# A nanobody against a bacterial DUF4143 domain-containing protein

The surface this nanobody covers consists of a helical face and neighbouring loops and strands on a bacterial DUF4143 domain-containing protein. All structures and binding outcomes here come from computation, not measurement.

Target: MASSKYYFFDVGVVSSLQGREFRTGTPEFGEAFETYFMHELTSYSDYVSGEPLSYWRSTTGFEVDFIIGDHTAVEVKAKENISPQDIKSLQALAEEKKLKRYLCVSLEPRLRRFGGVTVLPFREFLDALRNGEYA

Starting nanobody: QVQLQESGGGLVQPGGSLRLSCAASGRISGIRTVSWFRQAPGKEREFVAVAAWSSGSTFYADSVQGRFTVSRDDAKNTVYLQMNSLKPEDTAVYYCAIIKEEPSHTLRQYWGQGTQVTVSA

Co-folded model of the target and the binder:
Amino acid sequence: MASSKYYFFDVGVVSSLQGREFRTGTPEFGEAFETYFMHELTSYSDYVSGEPLSYWRSTTGFEVDFIIGDHTAVEVKAKENISPQDIKSLQALAEEKKLKRYLCVSLEPRLRRFGGVTVLPFREFLDALRNGEYA
Amino acid sequence: QVQLQESGGGLVQPGGSLRLSCAASGRISGIRTVSWFRQAPGKEREFVAVAAWSSGSTFYADSVQGRFTVSRDDAKNTVYLQMNSLKPEDTAVYYCAIIKEEPSHTLRQYWGQGTQVTVSA
């Protein structure tokens, strides 16, 4: 069977996530948002870049959900205010100095840098990914 | 390898119900998500529902909220989509998908072959 050549920046999913975030602000939204990104990144890996998508776990229990190829770590947090605790795993991975960039994708409205990690808005991340800026 | 097989599609009248099944076989450890998508003729594939595997949290597209429910039977490695109050607009091929961890620490997406749902008088 030919695999689907489907890029998902699925407008229906994005609209639904945005609508529910404004209505409820619930833990269920946060998990759905992060689960949506897992599908988007996996589809990007399969249909655009051809690079593997991986995860990272340290022996001390830190986990970073996504590593794109061998160059970009990504953590997704459906929060409007990212704290140091939210990025501790990314910072632990960044101490190994093996990747080009360490990104926390968030609901914050503006890009900012925080201890070797770039915290950036969801839409800015998707635009950059779509444009091949993280190769 | 993981194989997903959907079943339970068919022809149903408006207002009727169907329950779709998605049976997973092979190396099924490490599932992160289970999702349902659908594709109507001449349209792009669209999101229907997702469940986070470990927490069980679910999320539905607005067009199906309150009518469709995802559930699972871990003993059978099967995920269900209960579809109630079906409308002609729900006519589509329905696909299940999972994302799982592989032993190589990669994340892989697996799709079923699809099952046809037709809602017409």

Numbering runs sequentially along each chain and follows no antibody scheme. Every mutation is in the nanobody, and each mutant is built from and compared with the current lead, initially the starting sequence.

## CDR1 and CDR3

Does binding go up, down or stay flat with Ser35Thr, Glu101Leu and His105Leu? Down, the prediction says. In the lead, Ser35 hydrogen-bonds to target His39, Glu101 forms a salt bridge with target Arg57, and His105 lies against target Tyr55. The mutant has no reliable modelled pose, so what replaces these contacts is unknown.

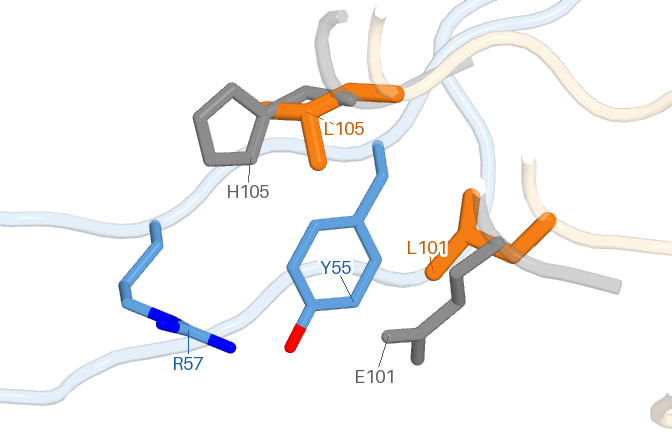
His105Leu and Glu101Leu near target Tyr55 and Arg57, with old side chains gray, new ones orange and target residues blue. Here and below, any dashes link polar atoms that lie close in one sampled model; a bond that most other predictions lack is treated as absent in the text.

Does Gln109His strengthen, weaken or preserve binding? It weakens it, by this estimate. Gln109 rests on target Thr42, while the histidine mutant cannot be placed with confidence. A ring may fit here less readily than a flexible chain.

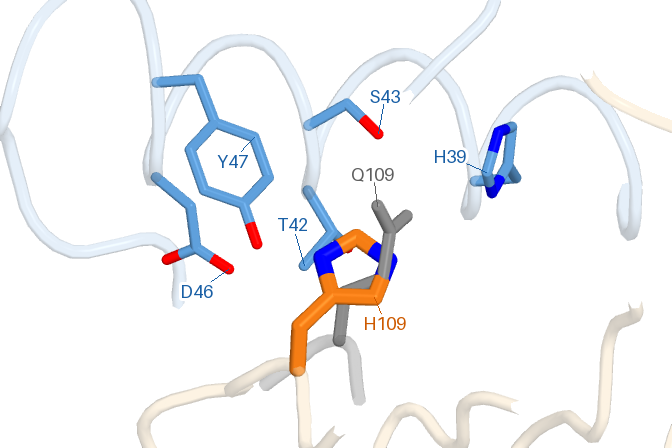
Gln109His with target His39, Thr42, Ser43 and Asp46.

Is binding impaired by Ile99Leu, Glu101Leu and Leu107Phe? Yes, severely, as modelled. Ile99 sits against target Met38 and His39, and Leu107 against target Leu53, Tyr55 and Phe66. These mutations also remove the acid at 101, and with no dependable pose the loss cannot be assigned to any one of them.

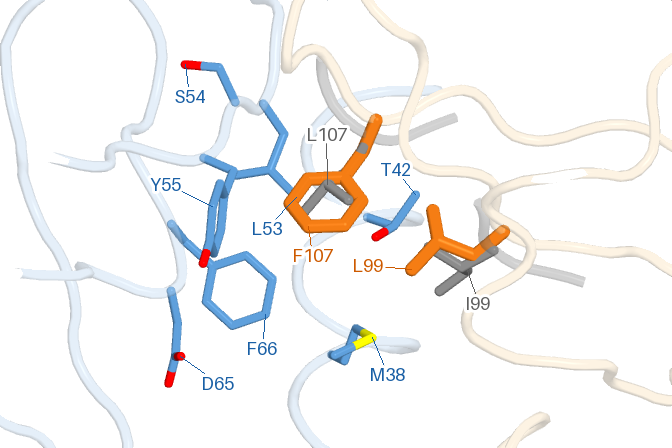
Leu107Phe and Ile99Leu with target Met38, Thr42, Leu53 and Phe66.

Would Arg32Trp, Leu107Phe and Arg108Gln help the nanobody engage? No, they should hinder it, and the predicted pose is uncertain. Arg108 only grazes target Thr42, but Arg32 contacts target Met38 and pairs with target Glu63, a salt bridge tryptophan cannot make.

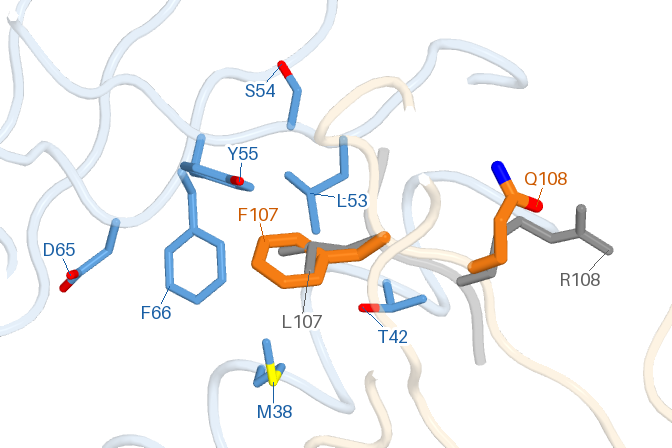
Leu107Phe and Arg108Gln with target Met38, Thr42, Leu53 and Tyr55.

Does Arg32Met gain or lose affinity? It is predicted to lose a great deal, and no convincing pose emerges. Methionine keeps a long chain but drops the charge. That suggests the positive charge is useful here, even with the target's like-charged Arg57 close by.

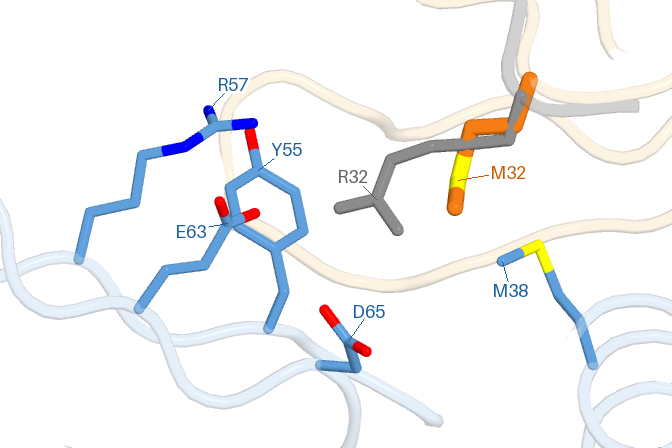
Arg32Met, laid onto the earlier design's pose, with target Met38, Arg57 and Glu63.

Which way does binding move with Glu101Leu, Leu107Phe and Gln109Arg? Sharply up in the prediction, making this mutant the current lead. Arg109 keeps the contact with target Thr42 and adds hydrogen bonds to target His39 and Ser43. Phe107 retains leucine's contacts and also reaches target Met38 and Ser54. Leu101 stays against target Tyr55 but gives up the salt bridge. Both Leu101 and Phe107 appear in earlier losing mutants, which points toward Arg109 without isolating it.

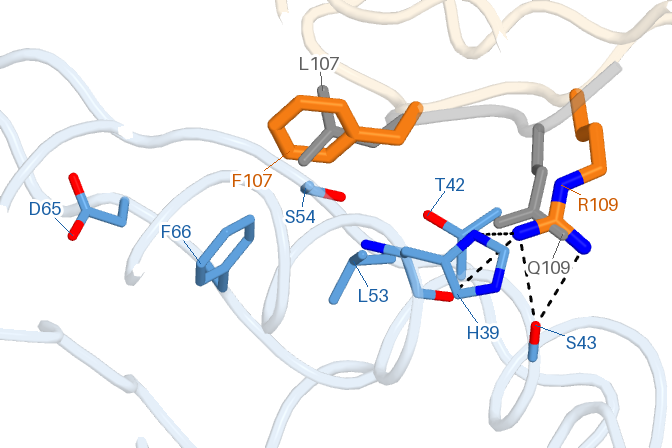
Leu107Phe and Gln109Arg with target His39, Thr42, Ser43, Leu53 and Phe66.

## CDR2 and the helical face

What is the estimate for Ala52Leu? Stronger predicted binding, so the mutation is carried forward. Alanine touches only target Glu31, whereas leucine also reaches target Thr35, probably filling space against the helix. Nearby, the nanobody's Ser57 gains a hydrogen bond to target Glu31 as its Ser54 loses one.

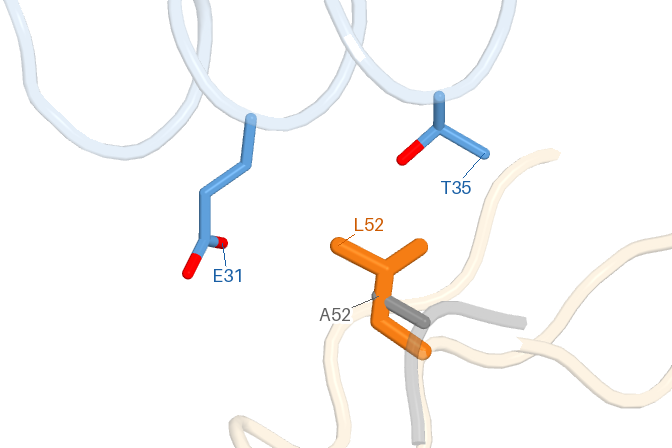
Ala52Leu with target Glu31 and Thr35.

## Across the three binding loops

Do Thr33Asp, Leu101Glu and Phe107Tyr impair binding? No, the model has it enhanced, and all three enter the current lead. Asp33 keeps threonine's hydrogen bond to target His39 and now packs against it too. Glu101 restores the salt bridge with target Arg57. Tyr107 keeps the ring contacts and adds a hydrogen bond to the backbone of target Asp65, while the nanobody's Arg109 now pairs with target Asp46. Any of these could contribute.

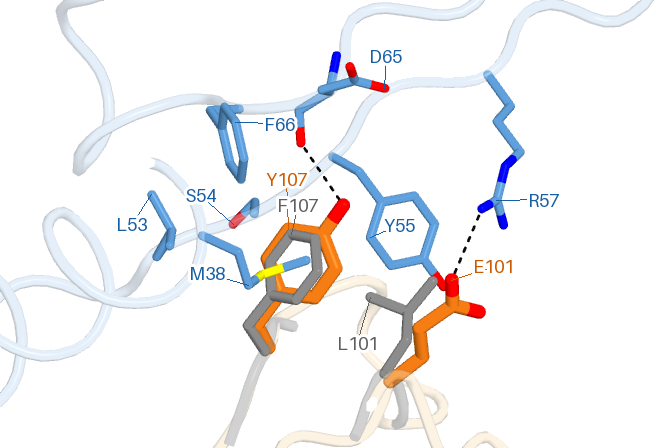
Phe107Tyr and Leu101Glu with target Met38, Tyr55, Arg57, Asp65 and Phe66.

Should Ile99Leu, His105Gly and Arg109Pro help engagement? No, they are expected to hinder it badly, leaving no trustworthy pose. Proline cannot reproduce the bonds from Arg109 to target Ser43 and Asp46, and glycine has no side chain to lay against target Tyr55. Both might also disturb the shape of CDR3.

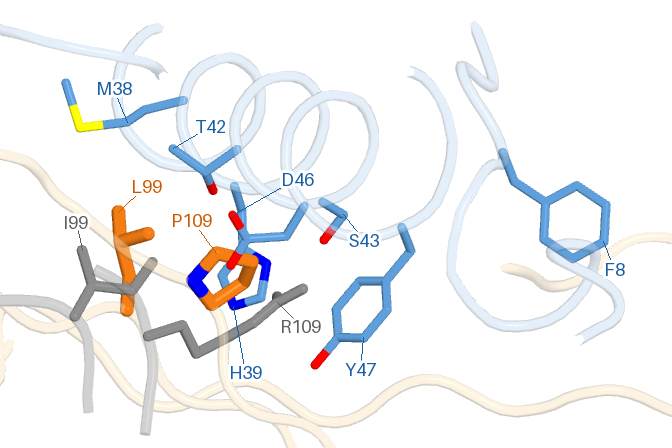
Arg109Pro and Ile99Leu with target Met38, His39, Thr42, Ser43 and Asp46.

Is affinity gained or lost with Phe59Thr, His105Tyr and Tyr107Phe? Computed affinity is lost. Phe59 covers target Glu31 and Ala32, but the smaller threonine only brushes the alanine. Phe107 lacks the hydroxyl needed to bond to the backbone of target Asp65, while Tyr105 keeps histidine's contacts. The changes at 59 and 107 therefore seem the likelier causes.

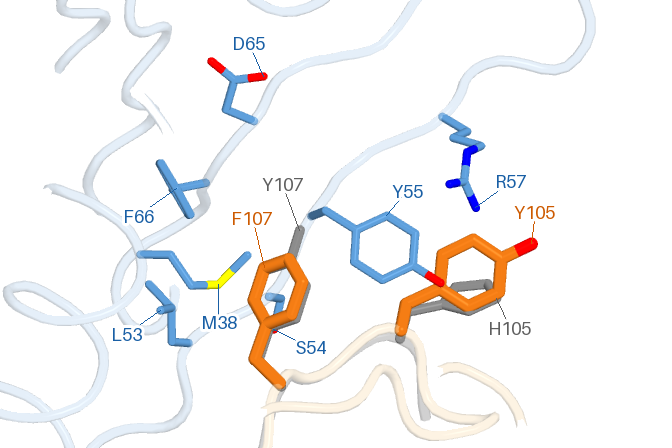
Tyr107Phe and His105Tyr with target Leu53, Tyr55, Asp65 and Phe66.

Is binding up, down or flat with Arg32Lys, Ser57Arg and Thr106Ile? About flat, as predicted, so the current lead stays. Lys32 keeps the positive charge and the contact with target Met38. The nanobody's new Arg57 replaces a hydrogen bond to target Glu31 with salt bridges to that residue and target Glu28, and Ile106 settles against target Pro52. The added contacts bring no net benefit, perhaps because exposed charges are already well served by water.

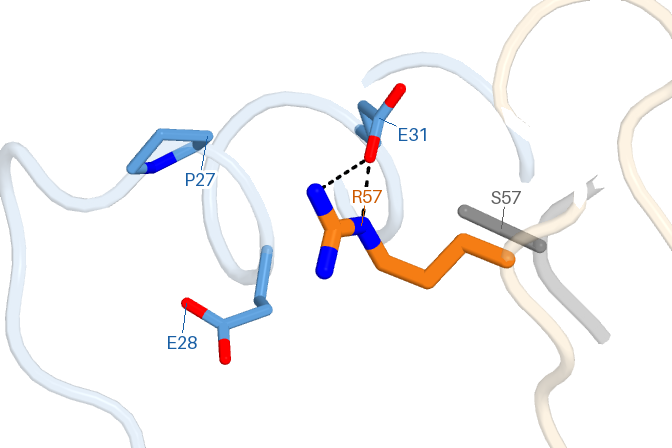
Ser57Arg with target Pro27, Glu28 and Glu31.

## The CDR3 base and its neighbours

Does Arg109Leu strengthen, weaken or preserve binding? Weakens, by this estimate. Leucine still rests on target Thr42 but loses the hydrogen bond to target Ser43 and the salt bridge with target Asp46. As the only mutation, it gives good evidence that arginine's charged tip matters here.

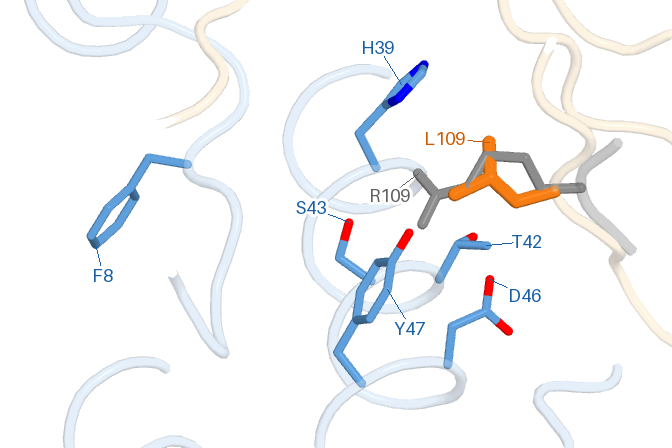
Arg109Leu with target Thr42, Ser43 and Asp46.

Is binding impaired by Asp33Asn, Leu52Tyr and His105Asn? Yes, heavily, in the calculation. Asn33 loses aspartate's hold on target His39. However, Tyr52 keeps leucine's contacts and bonds to the backbone of target Ala32, and Asn105 adds a hydrogen bond to target Tyr55. The contacts alone do not explain so large a drop.

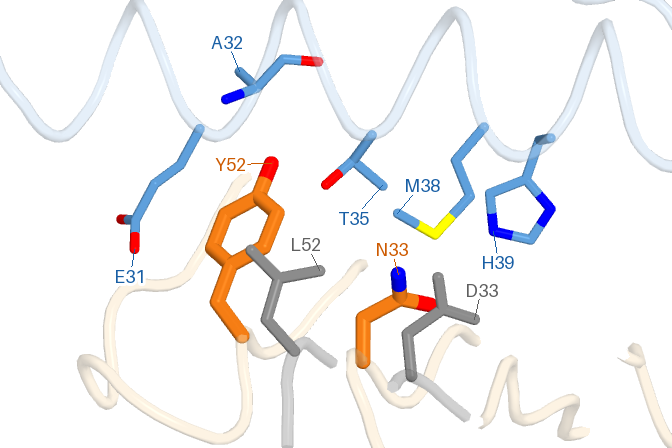
Leu52Tyr and Asp33Asn with target Glu31, Ala32, Thr35 and His39.

Would Leu52Val, Ile99Leu and Tyr107Leu aid engagement? No, the prediction is that they hinder it greatly. Val52 keeps the same partners, but Leu99 loses target His39. Leu107 no longer reaches target Met38, Ser54 or the Asp65 backbone, and the salt bridge from Arg109 to target Asp46 also disappears. Thinner packing beneath CDR3 is a plausible cause.

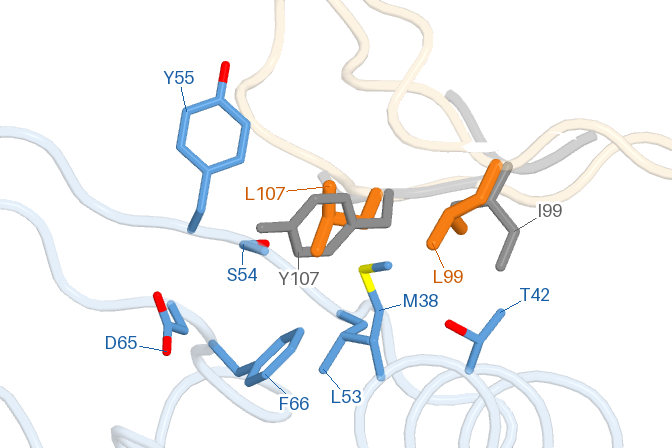
Tyr107Leu and Ile99Leu with target Met38, Leu53, Tyr55, Asp65 and Phe66.

Do Arg32Lys, Ser35His and Tyr107Leu gain or lose affinity? They lose it, according to the model. Lys32 stays on target Met38, and His35 presses against target His39, which serine scarcely reaches in this lead. Leu107 again sheds tyrosine's extra contacts, and Arg109 again parts from target Asp46. This fits a preference for the aromatic ring, though the other mutations may share responsibility.

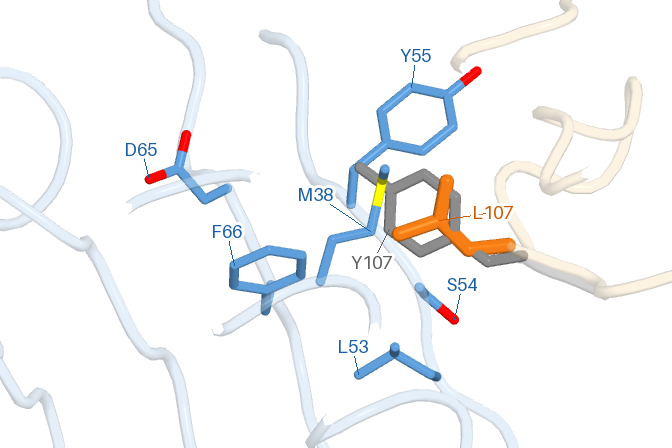
Tyr107Leu with target Met38, Leu53, Ser54, Tyr55, Asp65 and Phe66.

## The whole interface

The best design overall differs from the start by Thr33Asp, Ala52Leu, Leu107Tyr and Gln109Arg. It is predicted to bind far better, with a confidently modelled interface.

Final nanobody: QVQLQESGGGLVQPGGSLRLSCAASGRISGIRDVSWFRQAPGKEREFVAVALWSSGSTFYADSVQGRFTVSRDDAKNTVYLQMNSLKPEDTAVYYCAIIKEEPSHTYRRYWGQGTQVTVSA

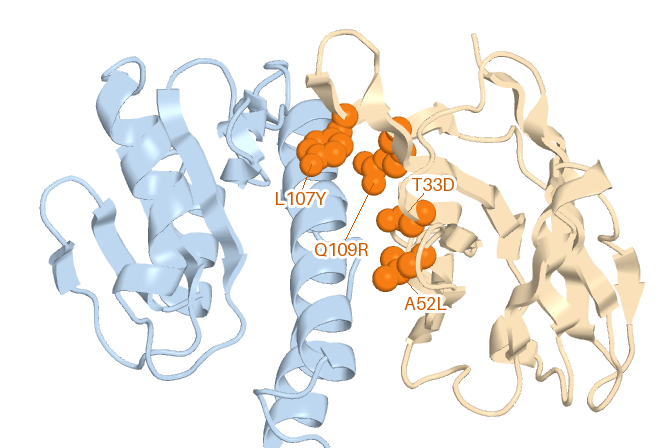
The final complex, with the target pale blue, the nanobody pale orange and side chains that differ from the start as orange spheres.

The predictions favor a CDR3 that combines close packing with well-placed polar groups. Arginine at 109 suits target Thr42, Ser43 and Asp46. Tyrosine at 107 lies among target Met38, Leu53, Tyr55 and Phe66 while bonding to the Asp65 backbone. Glu101 pairs with target Arg57, and the backbones at 105 and 107 bond to target Tyr55 and Leu53.

Along the helical face, they favor leucine at 52 against target Glu31 and Thr35, and probably a positive side chain at 32. Asp33 beside target His39, the Phe59 ring and Ile99 are worth keeping, although, like the choices at 101 and 107, they are tested only in combinations.

The clearest things to avoid are methionine at 32 and histidine or leucine at 109, each unfavorable alone. Leucine at 99, a return to leucine at 107 and replacements for His105 appear only in mutants predicted to bind worse, so they also warrant caution.